The target is the molybdopterin synthase catalytic subunit from Cellvibrionales.

Target sequence: MSKEYGLLRQSSKGVGAVVTFIGLVRDLEKDSELRHLFIQHYPKMTEKLIRQTVDESFERWTLKCVSVIHRVGKLMPSDQIVFIGVSAPHRADAFFAGQFIMDFIKTRATLWKRVHYTNRSEWVREKVSDTLAADRWRFTNE

Starting minibinder sequence: HPRKLTPQEVVAELLRISDELFEEFRRAGLADDPALFMRILRERNEAFMEKYGADYEFRITVRRTADGKLEAAIEPEPVPAQ

All structures and binding effects described here are computed predictions, not experimental observations.

## Mutant 1: R64H

Swapped into the starting design, the initial lead, R64H is predicted to impair binding severely. Arg64, in the binder's first strand, forms a salt bridge with target Asp55, packs against target Phe58 and makes a backbone hydrogen bond with target Val66. Histidine yields no reliable model of the complex, perhaps because it lacks arginine's reach and dependable positive charge. Arg64 stays.

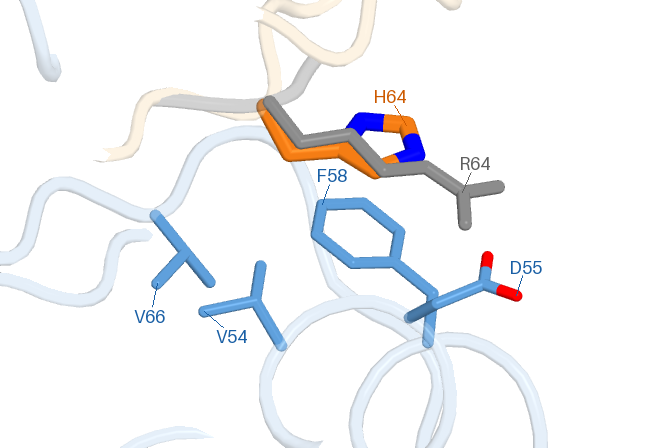
R64H near target Val54, Asp55, Phe58 and Val66, with the old side chain gray, the new one orange and target residues blue. These views use one predicted model apiece and draw its polar contacts as dashes; the text counts only contacts that most of the models share.

## Mutant 2: D55Y

With D55Y, the predicted interaction is essentially unaffected. This binder loop position trades a salt bridge with target Lys74 for packing against the same lysine. Either the contacts are comparable or neither matters much, and the substitution is not kept.

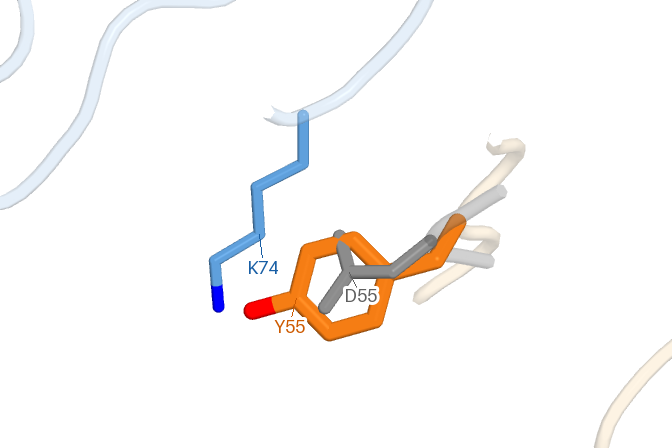
D55Y beside target Lys74.

## Mutant 3: N45F

N45F is expected to give the binder a tighter hold than the current lead has. Asn45, in the binder's second helix, touches only target Gln40, whereas phenylalanine also reaches target Tyr42, Pro43 and Trp112. Filling this largely nonpolar patch apparently outweighs the packing lost by binder Phe37 and Tyr56. This mutant becomes the lead.

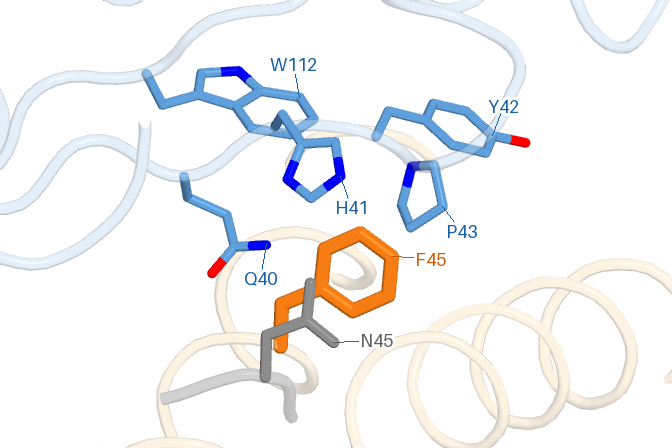
N45F among target Gln40, His41, Tyr42, Pro43 and Trp112.

## Mutant 4: E46R, D55K, E57Q

The modeled complex suggests that E46R, D55K and E57Q together tighten binding. In the binder's first strand, Glu57 pairs with target Arg71 but lies near the like-charged target Asp79. Neutral Gln57 avoids that repulsion and hydrogen-bonds to Arg71 and the backbone of target Lys74. Binder Asp55 only grazes Lys74 in the current lead, and Lys55 makes no stable contact.

In the second helix, Arg46 puts a positive charge near target Arg114 and gives up Glu46's salt bridge to it and hydrogen bond to target Trp123. Binder Glu43 takes over both bonds. No single substitution can be credited, and all three are carried forward.

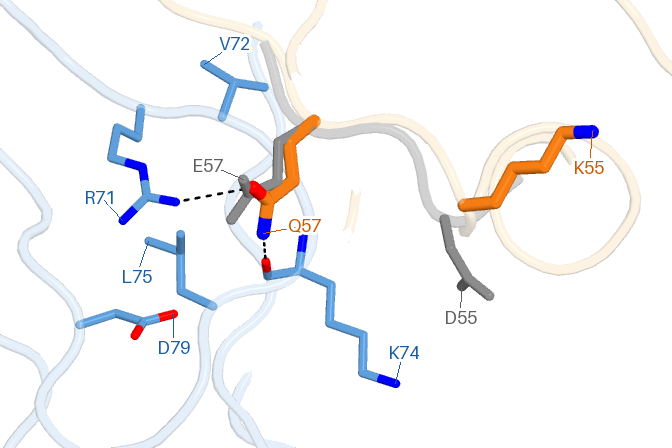
E57Q and D55K near target Arg71, Val72, Lys74, Leu75 and Asp79.

## Mutant 5: D33N

Following D33N, the complex shows about the same predicted binding. Neither side chain at this binder loop position steadily contacts the target, which probably explains why removing the charge does so little. The lead is unchanged.

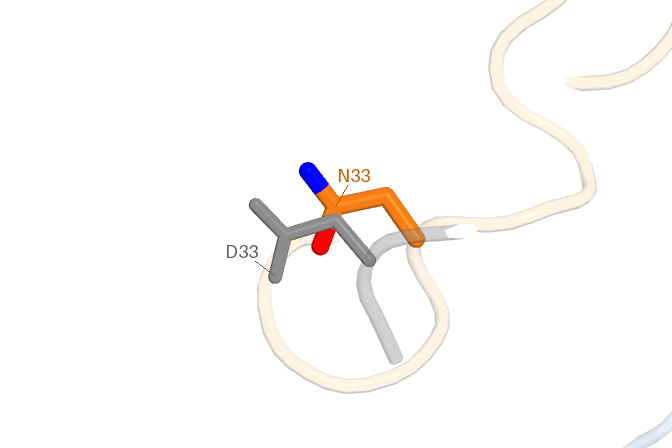
D33N, with no target residue close enough to be drawn.

## Mutant 6: S18A, E43V, F45Y

Introduced into the current lead, S18A, E43V and F45Y greatly impair predicted binding. In the binder's first helix, Ala18 touches target Pro43 instead of Tyr42. In the second, Val43 cannot reproduce the glutamate's bonds to target Arg114 and Trp123. Tyr45 only brushes target Gln40, so its hydroxyl may fit poorly in the patch that phenylalanine fills. These effects cannot be separated, and the mutant is discarded.

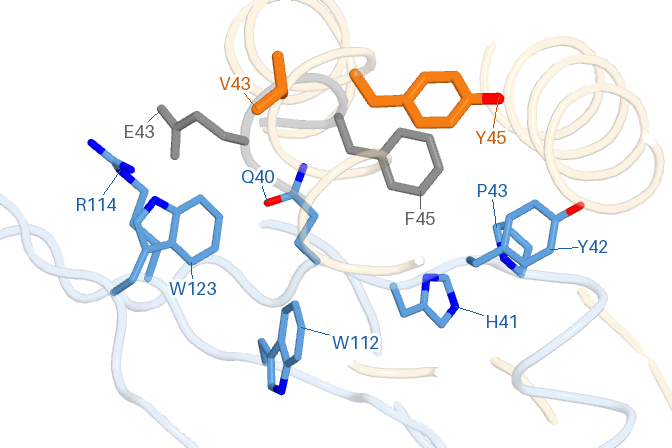
F45Y and E43V with target Gln40, Tyr42, Pro43, Trp112, Arg114 and Trp123.

## Mutant 7: L15W, T65Y

With L15W and T65Y, the interaction is expected to stay much as it is. Trp15, in the binder's first helix, keeps leucine's packing on target Pro43 and Lys44 and adds Tyr42. Tyr65, in the first strand, retains target Cys65 and adds Ser11. The extra contact brings no evident benefit, and neither substitution is kept.

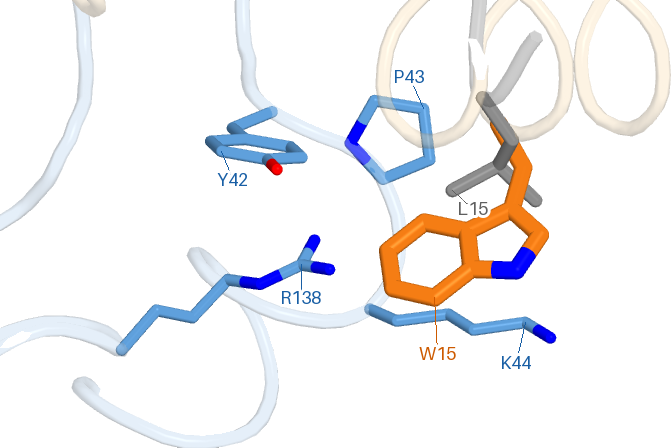
L15W beside target Tyr42, Pro43, Lys44 and Arg138.

## Mutant 8: L14M, R46F, V62A

L14M, R46F and V62A leave the predicted hold roughly as it was. Binder Met14 touches target Pro43 just as leucine does. Phe46 removes the like-charge pairing with target Arg114 and extends its packing to target Phe38 and His116. Ala62, in the first strand, loses valine's contacts with target Ile50, Arg51 and Val54 but keeps the backbone hydrogen bond to target Val68. Gains and losses may cancel, and the lead stands.

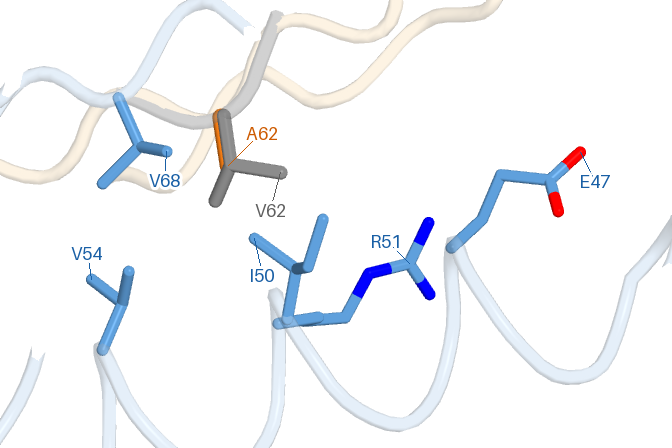
V62A facing target Glu47, Ile50, Arg51, Val54 and Val68.

## Mutant 9: R64N

Modeling suggests that R64N loosens binding drastically. As with histidine, the binder cannot be placed with confidence. Short, neutral asparagine can form no salt bridge with target Asp55 and offers little surface to target Phe58, a plausible reason for the loss. Arg64 is retained.

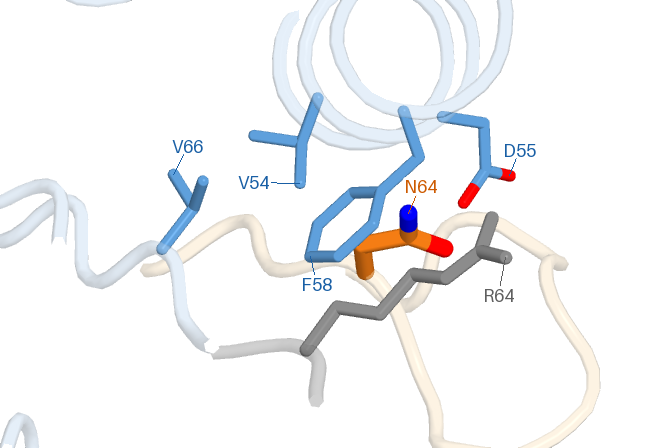
R64N, laid onto the earlier design's pose, near target Val54, Asp55, Phe58 and Val66.

## Mutant 10: R46Q

Following R46Q, computed binding is about the same. Binder Gln46 packs on target Arg114 and Trp123 as arginine does, without the repulsion, but binder Glu43 loses its salt bridge to Arg114. A positive charge at position 46 thus appears unnecessary. The lead keeps Arg46.

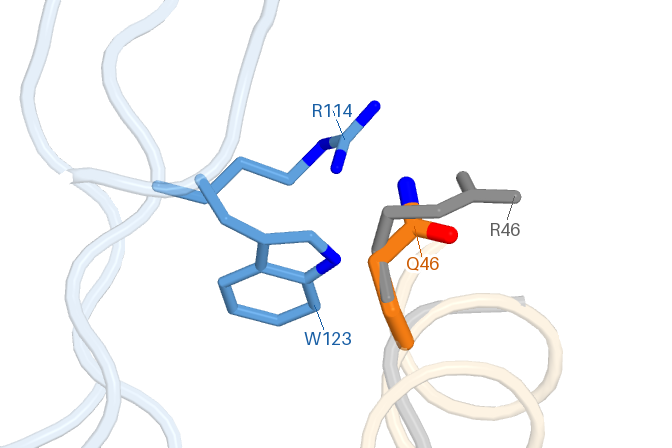
R46Q beside target Arg114 and Trp123.

## Mutant 11: E77I

Placed in the current lead, E77I is not predicted to alter binding appreciably. This binder loop residue exchanges a salt bridge with target Arg71 for nonpolar packing against it, so the charge pair seems dispensable. The substitution is not adopted.

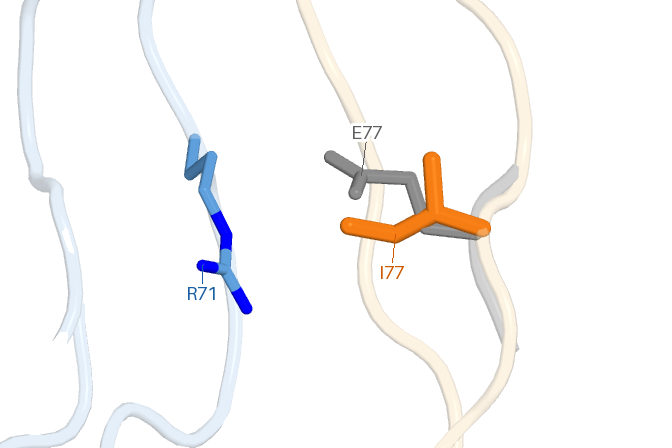
E77I beside target Arg71.

## Mutant 12: A35E, F58N

With A35E and F58N, the predicted interaction is more favorable. In the binder's second helix, Ala35 only skims target Asp130, and Glu35 has no lasting contact. In the first strand, Asn58 preserves the backbone hydrogen bond to target Val72. Nearby, binder Tyr56 gains a hydrogen bond to target His41 and packs on His41 and Val72, although binder Ile74 loses His41 and Glu43 loses its salt bridge. The smaller residue at 58 may let Tyr56 settle against the target, but this pair does not isolate that effect. Both substitutions enter the lead.

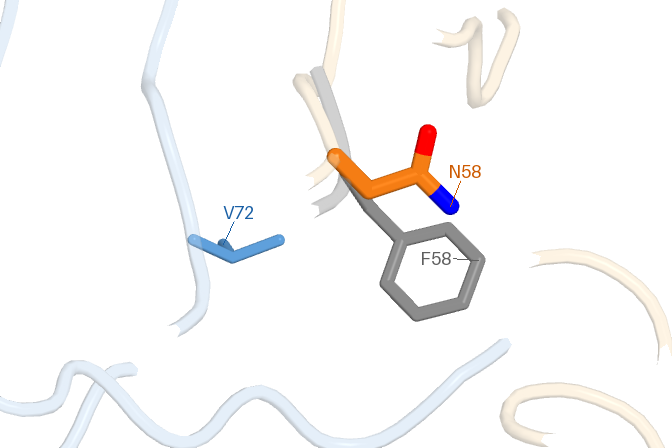
F58N beside target Val72.

## Mutant 13: L14N, R64M

L14N and R64M leave the expected hold much looser. Binder Asn14 still touches target Pro43, though with a more polar side chain. Met64 packs on target Val54, Asp55 and Phe58 and keeps the backbone hydrogen bond, but cannot form the salt bridge. Binder Tyr56 also loses target His41. The result fits a need for arginine's charge at 64, though L14N may contribute. Neither is kept.

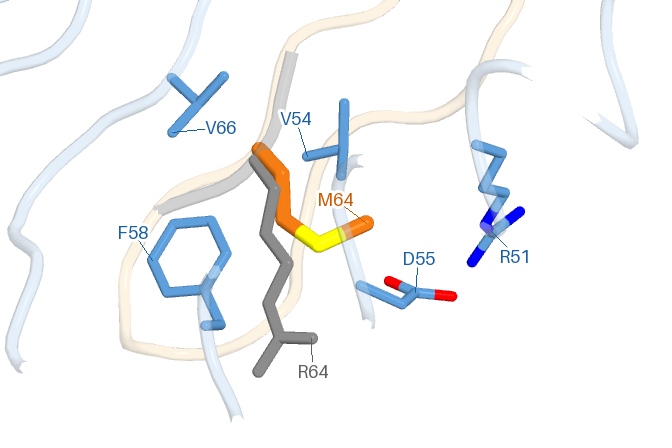
R64M among target Arg51, Val54, Asp55, Phe58 and Val66.

## Mutant 14: L15R, V62L, E77Q

The modeled complex suggests that L15R, V62L and E77Q weaken binding substantially. Binder Arg15 keeps target Pro43 but loses Lys44, whose charge it shares. Leu62 retains target Val54 and trades Ile50 for Arg51, perhaps fitting less well beside the target helix. Gln77 loses the salt bridge to target Arg71, a loss tolerated with E77I. Suspicion therefore leans toward positions 15 and 62, and the lead is unchanged.

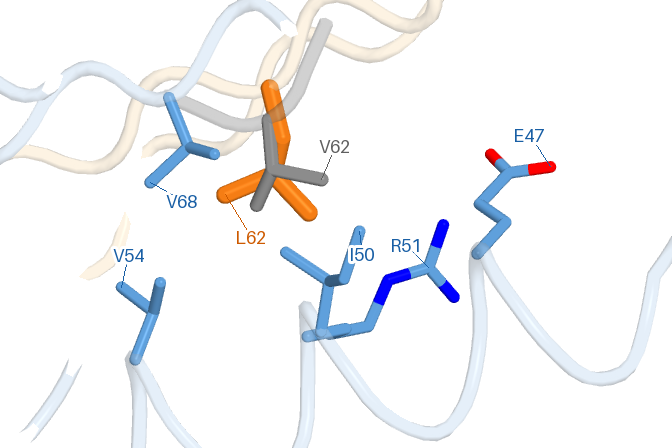
V62L facing target Glu47, Ile50, Arg51, Val54 and Val68.

## Mutant 15: A31L, F45R, E77Y

Following A31L, F45R and E77Y, predicted binding is badly impaired, and no trustworthy pose emerges. In the current lead, binder loop residue Ala31 rests on target Trp137, Phe45 on target Gln40, Tyr42 and Trp112, and Glu77 on target Arg71. Placing a charge in the aromatic patch at 45 is a plausible cause, but added bulk at 31 or 77 could also matter. All three are dropped.

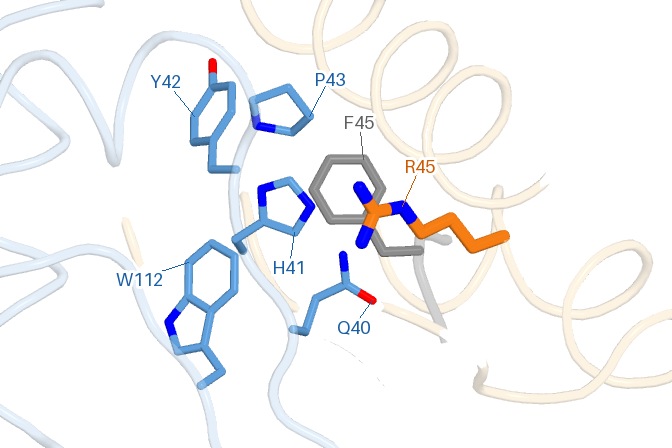
F45R, laid onto the earlier design's pose, near target Gln40, His41, Tyr42, Pro43 and Trp112.

## Mutant 16: S18F, I60H

Swapped into the current lead, S18F and I60H sharply reduce predicted binding. Binder Phe18 keeps target Tyr42 and adds Arg136. His60, in the first strand, retains isoleucine's contacts with target His41, Thr46 and Glu47, adds Pro43 and Ile50, and hydrogen-bonds to His41. However, binder Met38 and Leu41 lose Tyr42, and binder Tyr56 loses its packing on His41. The new rings may displace better-fitting neighbors, and neither is kept.

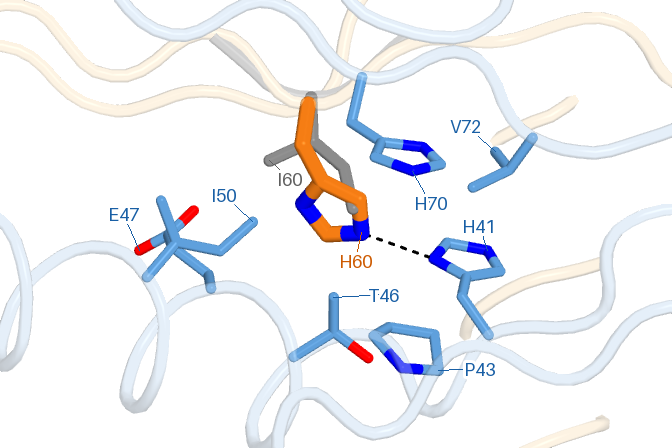
I60H among target His41, Pro43, Thr46, Glu47, Ile50, His70 and Val72.

## Mutant 17: R46E, N58F

With R46E and N58F, both returns to starting residues, the interaction is predicted to be strongly disfavored. Binder Glu46 makes no stable contact, despite a charge complementary to target Arg114. Phe58 adds packing on target Val72, while binder Val11 and Leu14 lose target Pro43 and binder Leu41 loses target Tyr42. The lead stands.

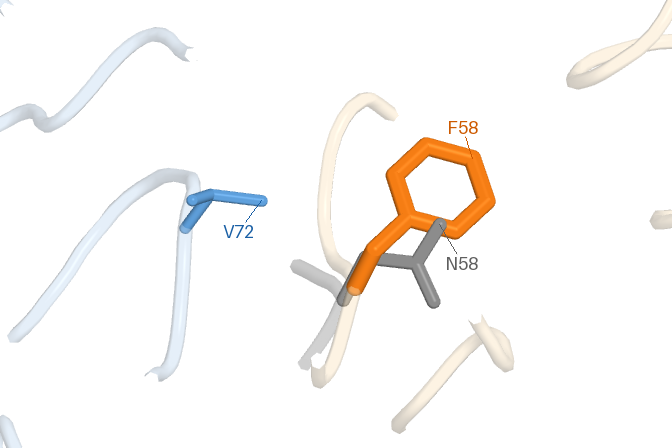
N58F beside target Val72.

## Mutant 18: N58F

N58F alone leaves the predicted hold far looser. Binder Phe58 again packs on target Val72 and keeps its backbone hydrogen bond, yet binder Val11, Leu15 and Phe45 lose target Pro43, Lys44 and Tyr42, respectively. The ring may shift the binder's helices on this target loop, although local contacts do not explain the size of the loss. This substitution could account for the preceding result by itself, and it supports a role for Asn58 in the gain of mutant 12. Asn58 stays.

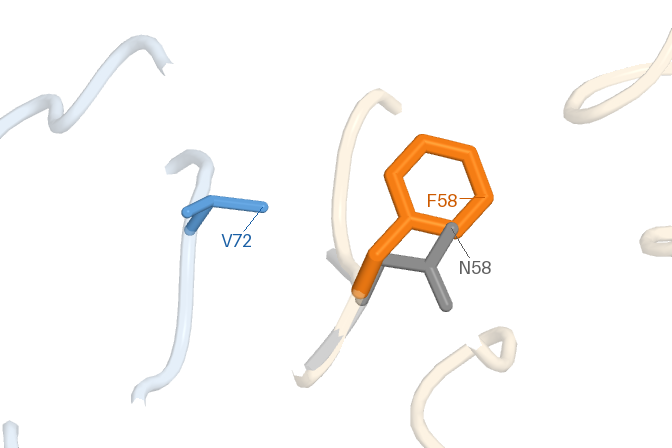
N58F as a single substitution, beside target Val72.

## Mutant 19: R42M, Y56M

The modeled complex suggests that R42M and Y56M loosen binding greatly. Met42, in the binder's second helix, keeps arginine's packing on target Trp112 and Trp123 and adds Gln40, though binder Phe45 loses Trp112. Met56 gives up all of tyrosine's contacts, including packing on target His41, Val72 and Gly73 and hydrogen bonds to His41 and the Lys74 backbone. That makes Y56M the likelier cause, although it is not tested alone. Neither is kept.

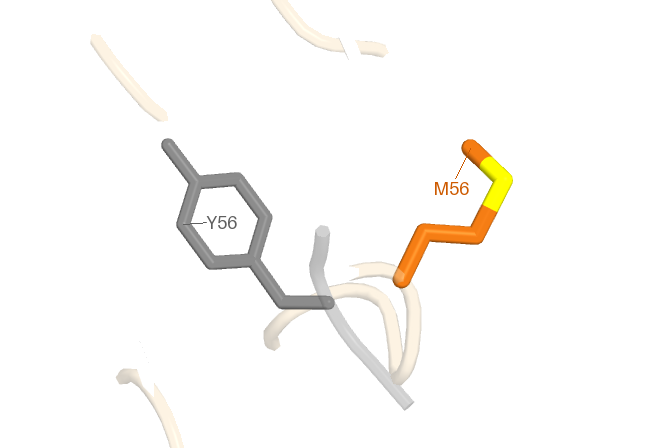
Y56M, with the old binder laid onto the new pose and no target residue close enough to be drawn.

## Final design

The best design is mutant 12, which carries A35E, N45F, E46R, D55K, E57Q and F58N. It is predicted to bind far better than the starting design, with a confidently modeled interface.

Final sequence: HPRKLTPQEVVAELLRISDELFEEFRRAGLADDPELFMRILRERFRAFMEKYGAKYQNRITVRRTADGKLEAAIEPEPVPAQ

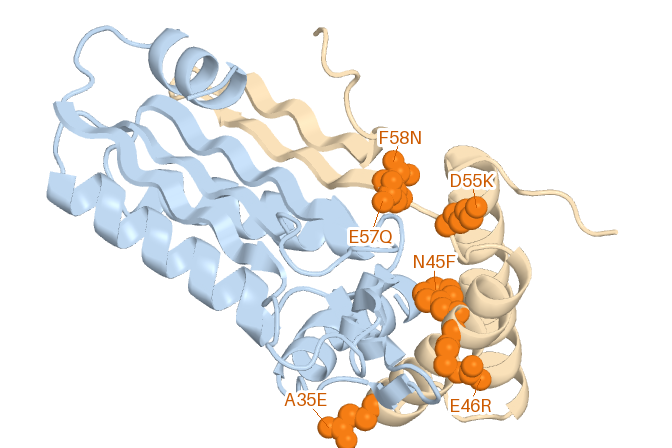
The final complex, with the target pale blue, the binder pale orange and side chains that differ from the start as orange spheres.

## What the target favors

The predictions favor a binder strand that pairs with the target backbone, with binder residues 58, 60, 62 and 64 hydrogen-bonded to target Val72, His70, Val68 and Val66. Arg64 is the clearest side-chain requirement, offering length and positive charge to target Asp55 and Phe58. Asparagine is preferred over phenylalanine at binder position 58, and Tyr56 appears to secure that end of the strand against target His41. Compact nonpolar residues suit 60 and 62, on evidence from combined substitutions.

On the binder's helices, the predictions favor phenylalanine at 45 against target Gln40, Tyr42 and Trp112. The best model also places binder Leu14 and Leu15 on target Pro43, and binder Phe22, Phe25 and Phe37 on target Trp137. Binder positions 33, 46, 55 and 77 tolerate at least some change.

The main things to avoid are replacing binder Arg64 and restoring Phe58. Less certainly, the predictions disfavor tyrosine or arginine at 45, methionine at 56, and rings at 18 or 60. Added contacts offer no predicted advantage when they come at the cost of packing around target His41, Tyr42 and Pro43.